Nanobody variants against Arabidopsis RKP

The nanobody covered a patch of strands and loops on RKP, an E3 ubiquitin-protein ligase from Arabidopsis thaliana. The strands offered aromatic, small and polar side chains, while the loops carried the patch's charges. All structures and effects described here came from computation, and none was measured in an experiment.

Target sequence: KLHGDLDVSVSQREGISVVHHGVGPPIVGLEEFSICGDIRIVKPPLVLESLALFSSARANACIWKGKWMYEVALETSGIQQLGWATLACPFTDQKGVGDADDSYAFDGRRVSKWNKEAEPYGQSWVAGDVIGCCIDLNCDEIYFYRNGVSLGAAFTGIRKLGPGFGYYPAISLSQGERCELNFGAYPF

Starting nanobody: QVQLQESGGGLVQAGGSLRLSCTTSGFSFKHYAFSWFRQAPGEEREFVGAISFSGGETDYADSVKGRFTISRDNAKNTFYLQMNSLKTEDTAVYYCAADKNLEYTSPSEYDYWGQGTQVTVSS

Folding the sequences together gives this model.
Amino acid sequence: KLHGDLDVSVSQREGISVVHHGVGPPIVGLEEFSICGDIRIVKPPLVLESLALFSSARANACIWKGKWMYEVALETSGIQQLGWATLACPFTDQKGVGDADDSYAFDGRRVSKWNKEAEPYGQSWVAGDVIGCCIDLNCDEIYFYRNGVSLGAAFTGIRKLGPGFGYYPAISLSQGERCELNFGAYPF
Amino acid sequence: QVQLQESGGGLVQAGGSLRLSCTTSGFSFKHYAFSWFRQAPGEEREFVGAISFSGGETDYADSVKGRFTISRDNAKNTFYLQMNSLKTEDTAVYYCAADKNLEYTSPSEYDYWGQGTQVTVSS
């Protein structure tokens, strides 16, 4: 249980590992040292704004087993790519979450899901919406929710990873896009 | 290092056909919607047509509907303007432009532009 409980050690739960960068209990948050682009971060709550044309970031939590979810509250309604990526997934000023085959994203501005290519999926989003980003490694599926309502399975048969590897919450933001991240996780 | 380069312009008689190409590099082509604009001497740039990032939606100015067709080839990072039944009033420099959103027809909404290619339609 990550959301709303800062003392929970996610590294003690099977299926998730949290990278610890200092003293004190490990807390799921943004991996700031690996941000691509330029993201302004406000804490608390965890609010991100892209100052570059296209910016990408991962959480410090690696999911390798089980069913996990995080939420994104949209403050703006433009192009964002919300989802899951491996540690090795390349982010550049032109490529973000869902552009490489080891990443998966929902984009509610263009109403598409991304894994190398775009396909129609989901619903258009507006500022104030809460997007749930779910990965189910029991079934090898990725789902998204809008305001608590399932948009259906976005990806099935997602790429299995070898021992020691997993998926991270990951987002990409176009310039000026803002969102609030909520890293709640519910092992299943 | 984003580059857009038009080609295929030239001189053609009225009633003829011409195909313009816009070859791109330096960005992720599949994310972008593309538009053609044109500009005659002494006039403002005018929207001609656009194609969505997926290729599933197209839009055209009323003056070219039914005569011009836009298409894209993601494998070649190129999009096209097929111009049929050309008229002397189609004479202009044609520009390709790229943006991630299809919703804009104003030149000020586009981040990237080509250099232009001249199309001249003689009577």

Residues were numbered sequentially along each chain, not by an antibody scheme. At the outset, the binder's K30 and H31 in CDR1 and F53 in CDR2 gathered around target W114. In CDR3, K100 rested against target I79, while N101 and E103 made polar contacts with target R109. Each round was compared with the parent sequence, meaning the best design up to that point.

1. The first round combined H31->W + F53->Y, and predicted binding was weaker. Binder H31 had hydrogen-bonded to target D99 and R110, and F53 had lain against target R110 and W114. The variant could not be placed reliably. A bulky tryptophan may have been unable to reproduce the histidine's bonds, but the two changes were not tested apart.

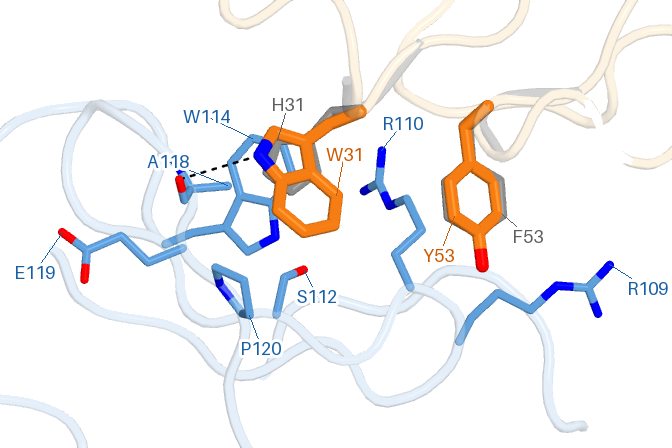
H31->W + F53->Y near target R110, W114 and A118, with the old binder laid onto the new pose, old side chains in gray, new ones in orange and target residues in blue. Dashes in these pictures mark polar contacts in a single prediction; a bond that most other predictions lack is treated as absent in the text.

2. With F53->M + K100->Y, the predicted effect was negative. The pair removed the aromatic ring beside target R110 and W114 and the positively charged side chain beside target I79. Either loss could have mattered, and no dependable pose emerged to distinguish them.

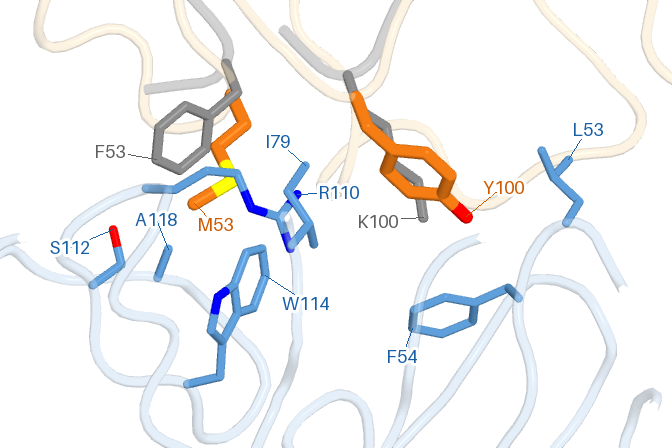
F53->M + K100->Y, with target residues including F54, I79, R110 and W114.

3. Next came K30->Q + F53->K, which weakened predicted binding. Binder K30 had leaned on target W114 and hydrogen-bonded to the backbone of target K116. The new contacts were uncertain, although a lysine at binder position 53 might have been repelled by target R110. The starting design remained the parent sequence.

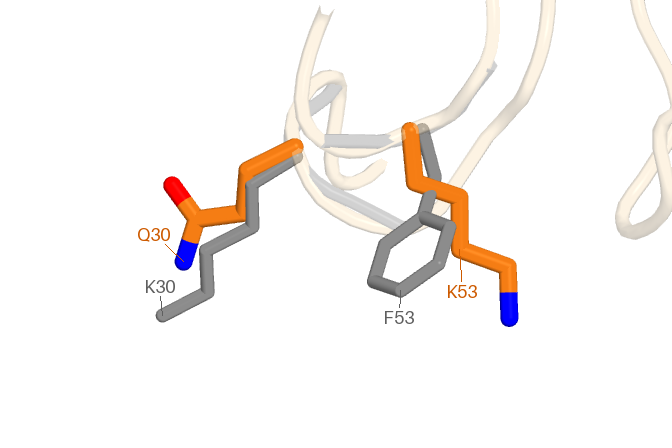
K30->Q + F53->K, with the old binder laid onto the new pose and no target residue near enough to draw.

4. The changes S28->D + F53->W made predicted binding stronger. In CDR1, S28 had only grazed target Q94, whereas D28 bonded to it through the binder's backbone and formed a salt bridge with target K95. Binder W53 kept the phenylalanine's contacts with target R110 and W114, and its larger ring also reached target A118. Some like charges came close, with binder D28 near target D99 and binder K30 near target K95. Both changes were carried forward, though neither could be credited alone.

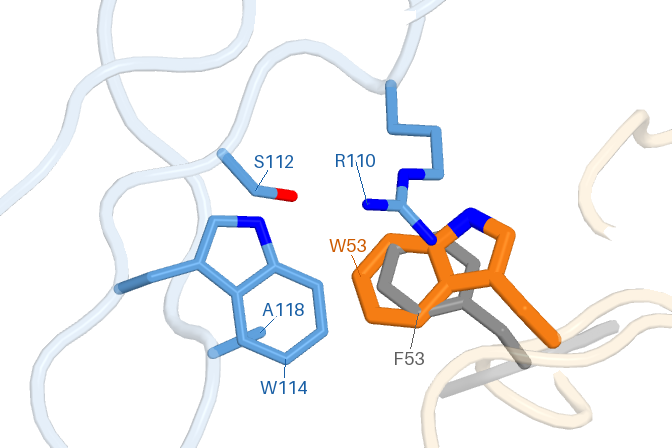
F53->W beside target R110, S112, W114 and A118.

5. For K30->R, the predicted effect was negative. The lysine had lain along target W114 and E117 and bonded to the backbone of target K116, while the arginine variant had no reliable placement. Since both residues are positive, the difference probably lay in how well arginine's broad, flat tip fitted there.

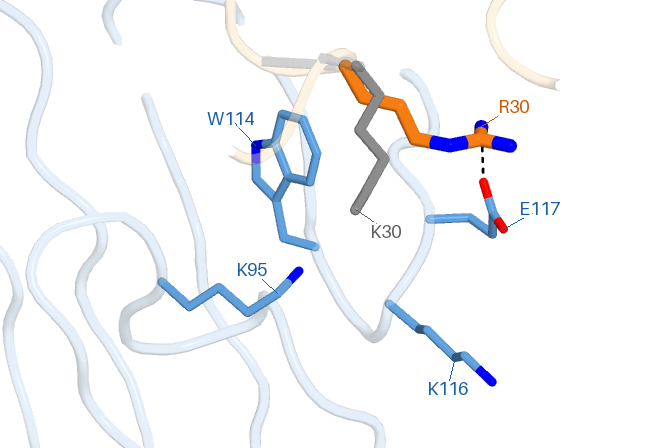
K30->R with target K95, W114, K116 and E117.

6. After G26->S in CDR1, predicted binding was much weaker. The glycine had made only glancing contact with target Q94, and the variant's position on the target was uncertain. The contacts did not explain so large a loss.

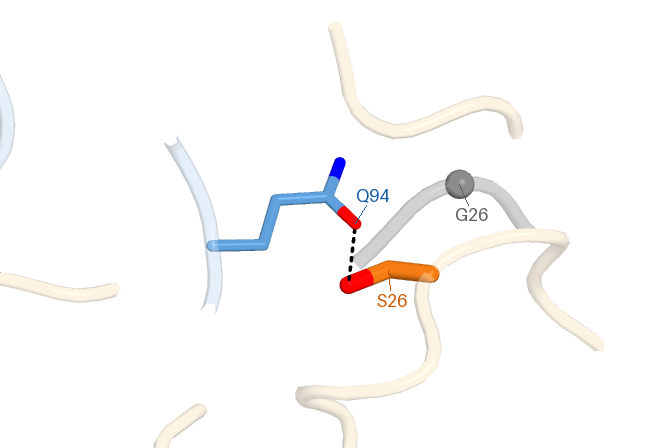
G26->S with target Q94.

7. In CDR3, N101->S had a negative predicted effect. The asparagine had brushed target I79 and R109, and the serine brushed only I79. Binder L102 gained packing against target R109, and binder Y112 a hydrogen bond to target Q94. However, binder K30 lost its hold on target W114 and K116, and binder H31 its packing against target D99. Those CDR1 losses may have outweighed the gains.

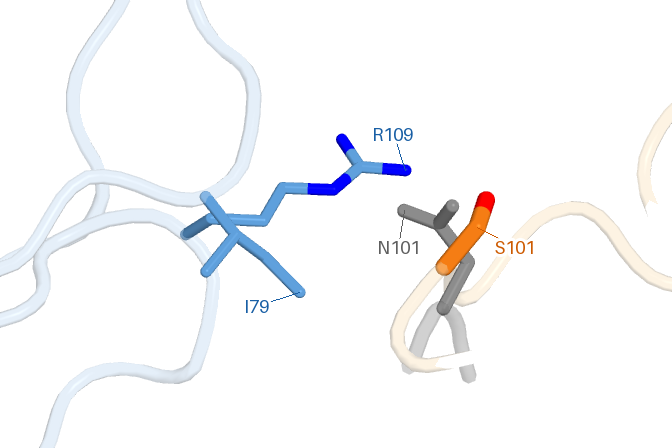
N101->S with target I79 and R109.

8. At the same position, N101->G strengthened predicted binding. The glycine itself hardly met target I79 and R110, but its neighbors gained contacts: K100 settled against target F54 and L102 against target R109. Binder K30 lost its bond to the backbone of target K116. Glycine's flexibility or lack of a side chain may have let CDR3 sit more comfortably, and G101 joined the parent sequence.

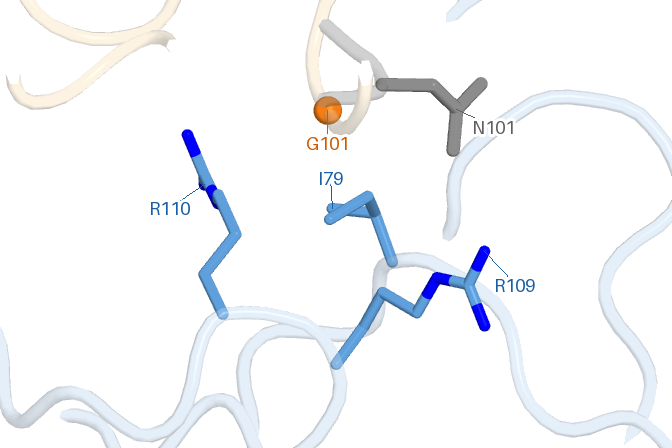
N101->G with target I79, R109 and R110.

9. Back in CDR1, Y32->H gave much weaker predicted binding. The tyrosine had both rested against target Q94 and hydrogen-bonded to it. No trustworthy pose was obtained with histidine, whose shorter side chain may have been unable to do both jobs.

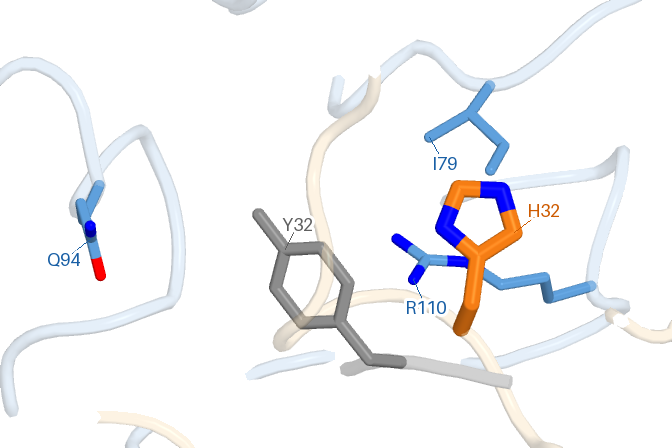
Y32->H with target I79, Q94 and R110.

10. The predicted effect of Y32->F was negative. Without the hydroxyl, the ring lost its hydrogen bond and scarcely reached target Q94. Binder D28 also lost its backbone bond to that residue, and binder K30 came away from target W114. New contacts from binder Q1 to target D93 and binder L102 to target I79 did not compensate. Together with the previous round, this suggested that tyrosine's ring and hydroxyl both contributed.

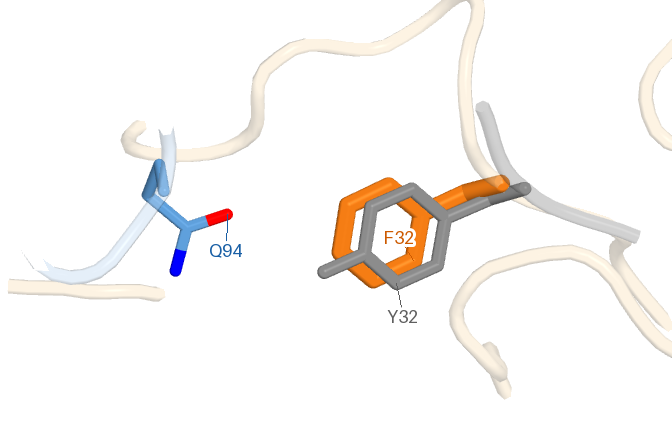
Y32->F with target Q94.

11. With K100->R in CDR3, predicted binding became much stronger. The lysine had simply rested on target F54. Arginine kept that contact and added hydrogen bonds to target Q81 and the backbone of target Q94, plus a salt bridge with target D99. Its guanidinium group can donate hydrogen bonds in several directions, which likely suited this cluster of acceptors despite the nearby positive charge of target R110. Binder K30 also regained its bond to the backbone of target K116, and binder L102 met target I79. R100 was kept.

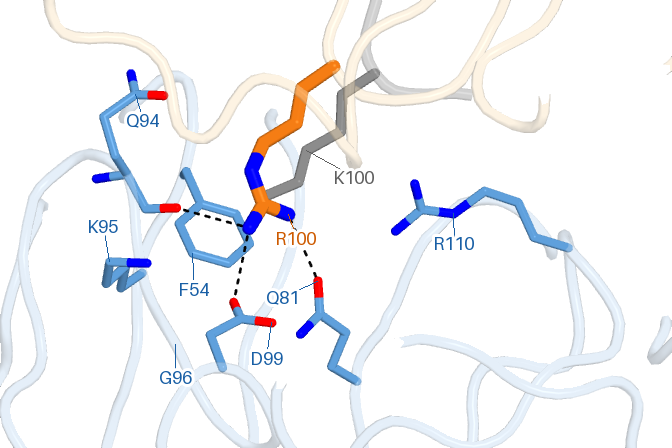
K100->R among target F54, Q81, Q94, D99 and R110.

12. The change D28->W had a strongly negative predicted effect. The aspartate had nestled against target Q94 and K95, with a backbone hydrogen bond to the first and a salt bridge to the second. The variant could not be positioned with confidence. Lost charge, added bulk or both may have been responsible.

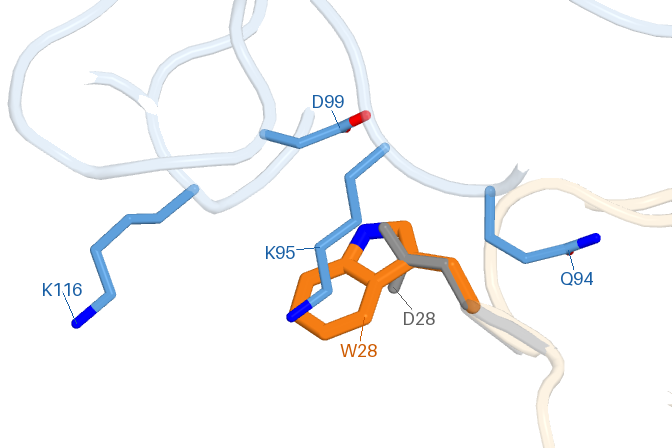
D28->W with target Q94, K95, D99 and K116.

13. Following G26->N, predicted binding was essentially unchanged. Like the glycine, the asparagine only skimmed target Q94, although binder V2 now packed against that residue. This tolerance argued against a strict need for glycine and left the earlier serine result unexplained. The parent sequence retained G26.

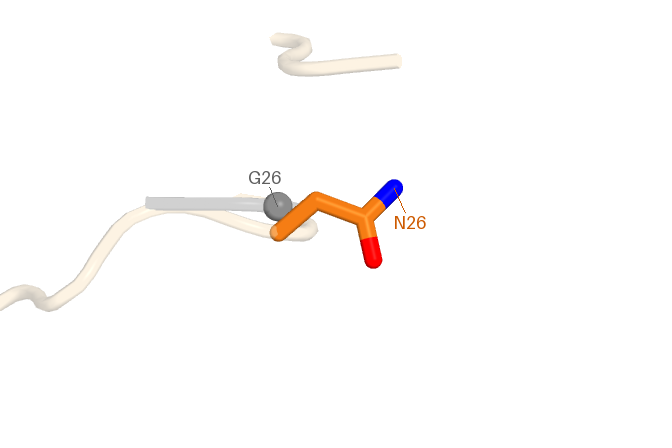
G26->N, with no target residue near enough to draw.

14. Pairing G101->Y + Y112->I left predicted binding much weaker. Binder Y101 made contacts that glycine had lacked, lying against target I79, R109 and R110 and bonding to the backbone of R109, while binder R100 gained contact with target I79. But binder I112 lost the tyrosine's packing against target L53. Binder K30 and R100 also lost their bonds to the target's backbone, and binder Y32 its packing on target Q94. The new ring may have displaced the loops, or the old one may have been a needed support. Neither change was kept.

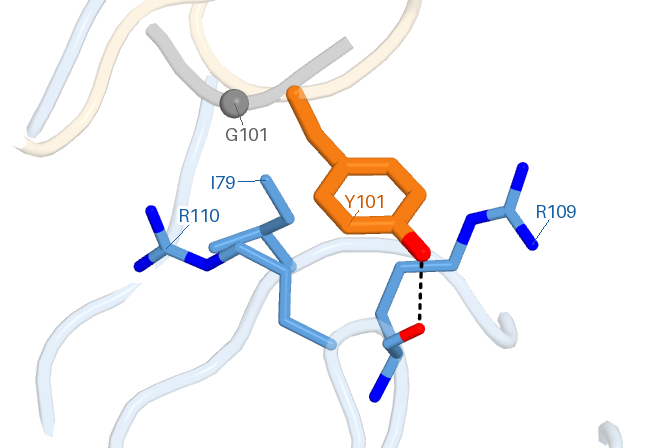
G101->Y with target I79, R109 and R110.

The best design of the series was that of round 11, carrying S28->D + F53->W + K100->R + N101->G. Its predicted binding was much stronger than that of the starting design, and its interface was modelled with confidence.

Final nanobody: QVQLQESGGGLVQAGGSLRLSCTTSGFDFKHYAFSWFRQAPGEEREFVGAISWSGGETDYADSVKGRFTISRDNAKNTFYLQMNSLKTEDTAVYYCAADRGLEYTSPSEYDYWGQGTQVTVSS

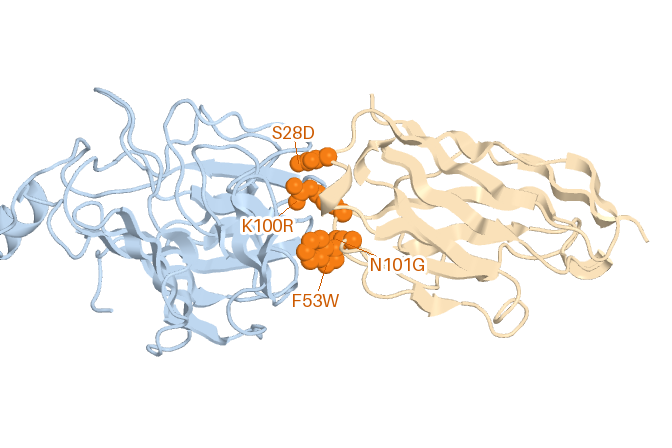
The whole final complex, with the target in pale blue, the binder in pale orange and the side chains that differ from the start as orange spheres.

What, then, did this target want from a binder? Most clearly, the predictions favored arginine at binder position 100, reaching target F54, Q81, Q94 and D99. Beside it they preferred glycine at 101, with L102 lying against target I79 and R109. In CDR1 they favored lysine at 30 against target W114, and tyrosine at 32 to bond with target Q94. Aspartate at 28, facing target K95, and tryptophan at 53, spanning target R110, W114 and A118, were favored as a pair. The best design also retained H31, bonded to target D99 and R110, and Y112 against target L53, though neither was tested alone.

The predictions argued against tryptophan at binder position 28, serine at 26 or 101, and even the seemingly mild changes to arginine at 30 and phenylalanine or histidine at 32. Overall, they favored added contacts that left the existing grip of CDR1 largely intact.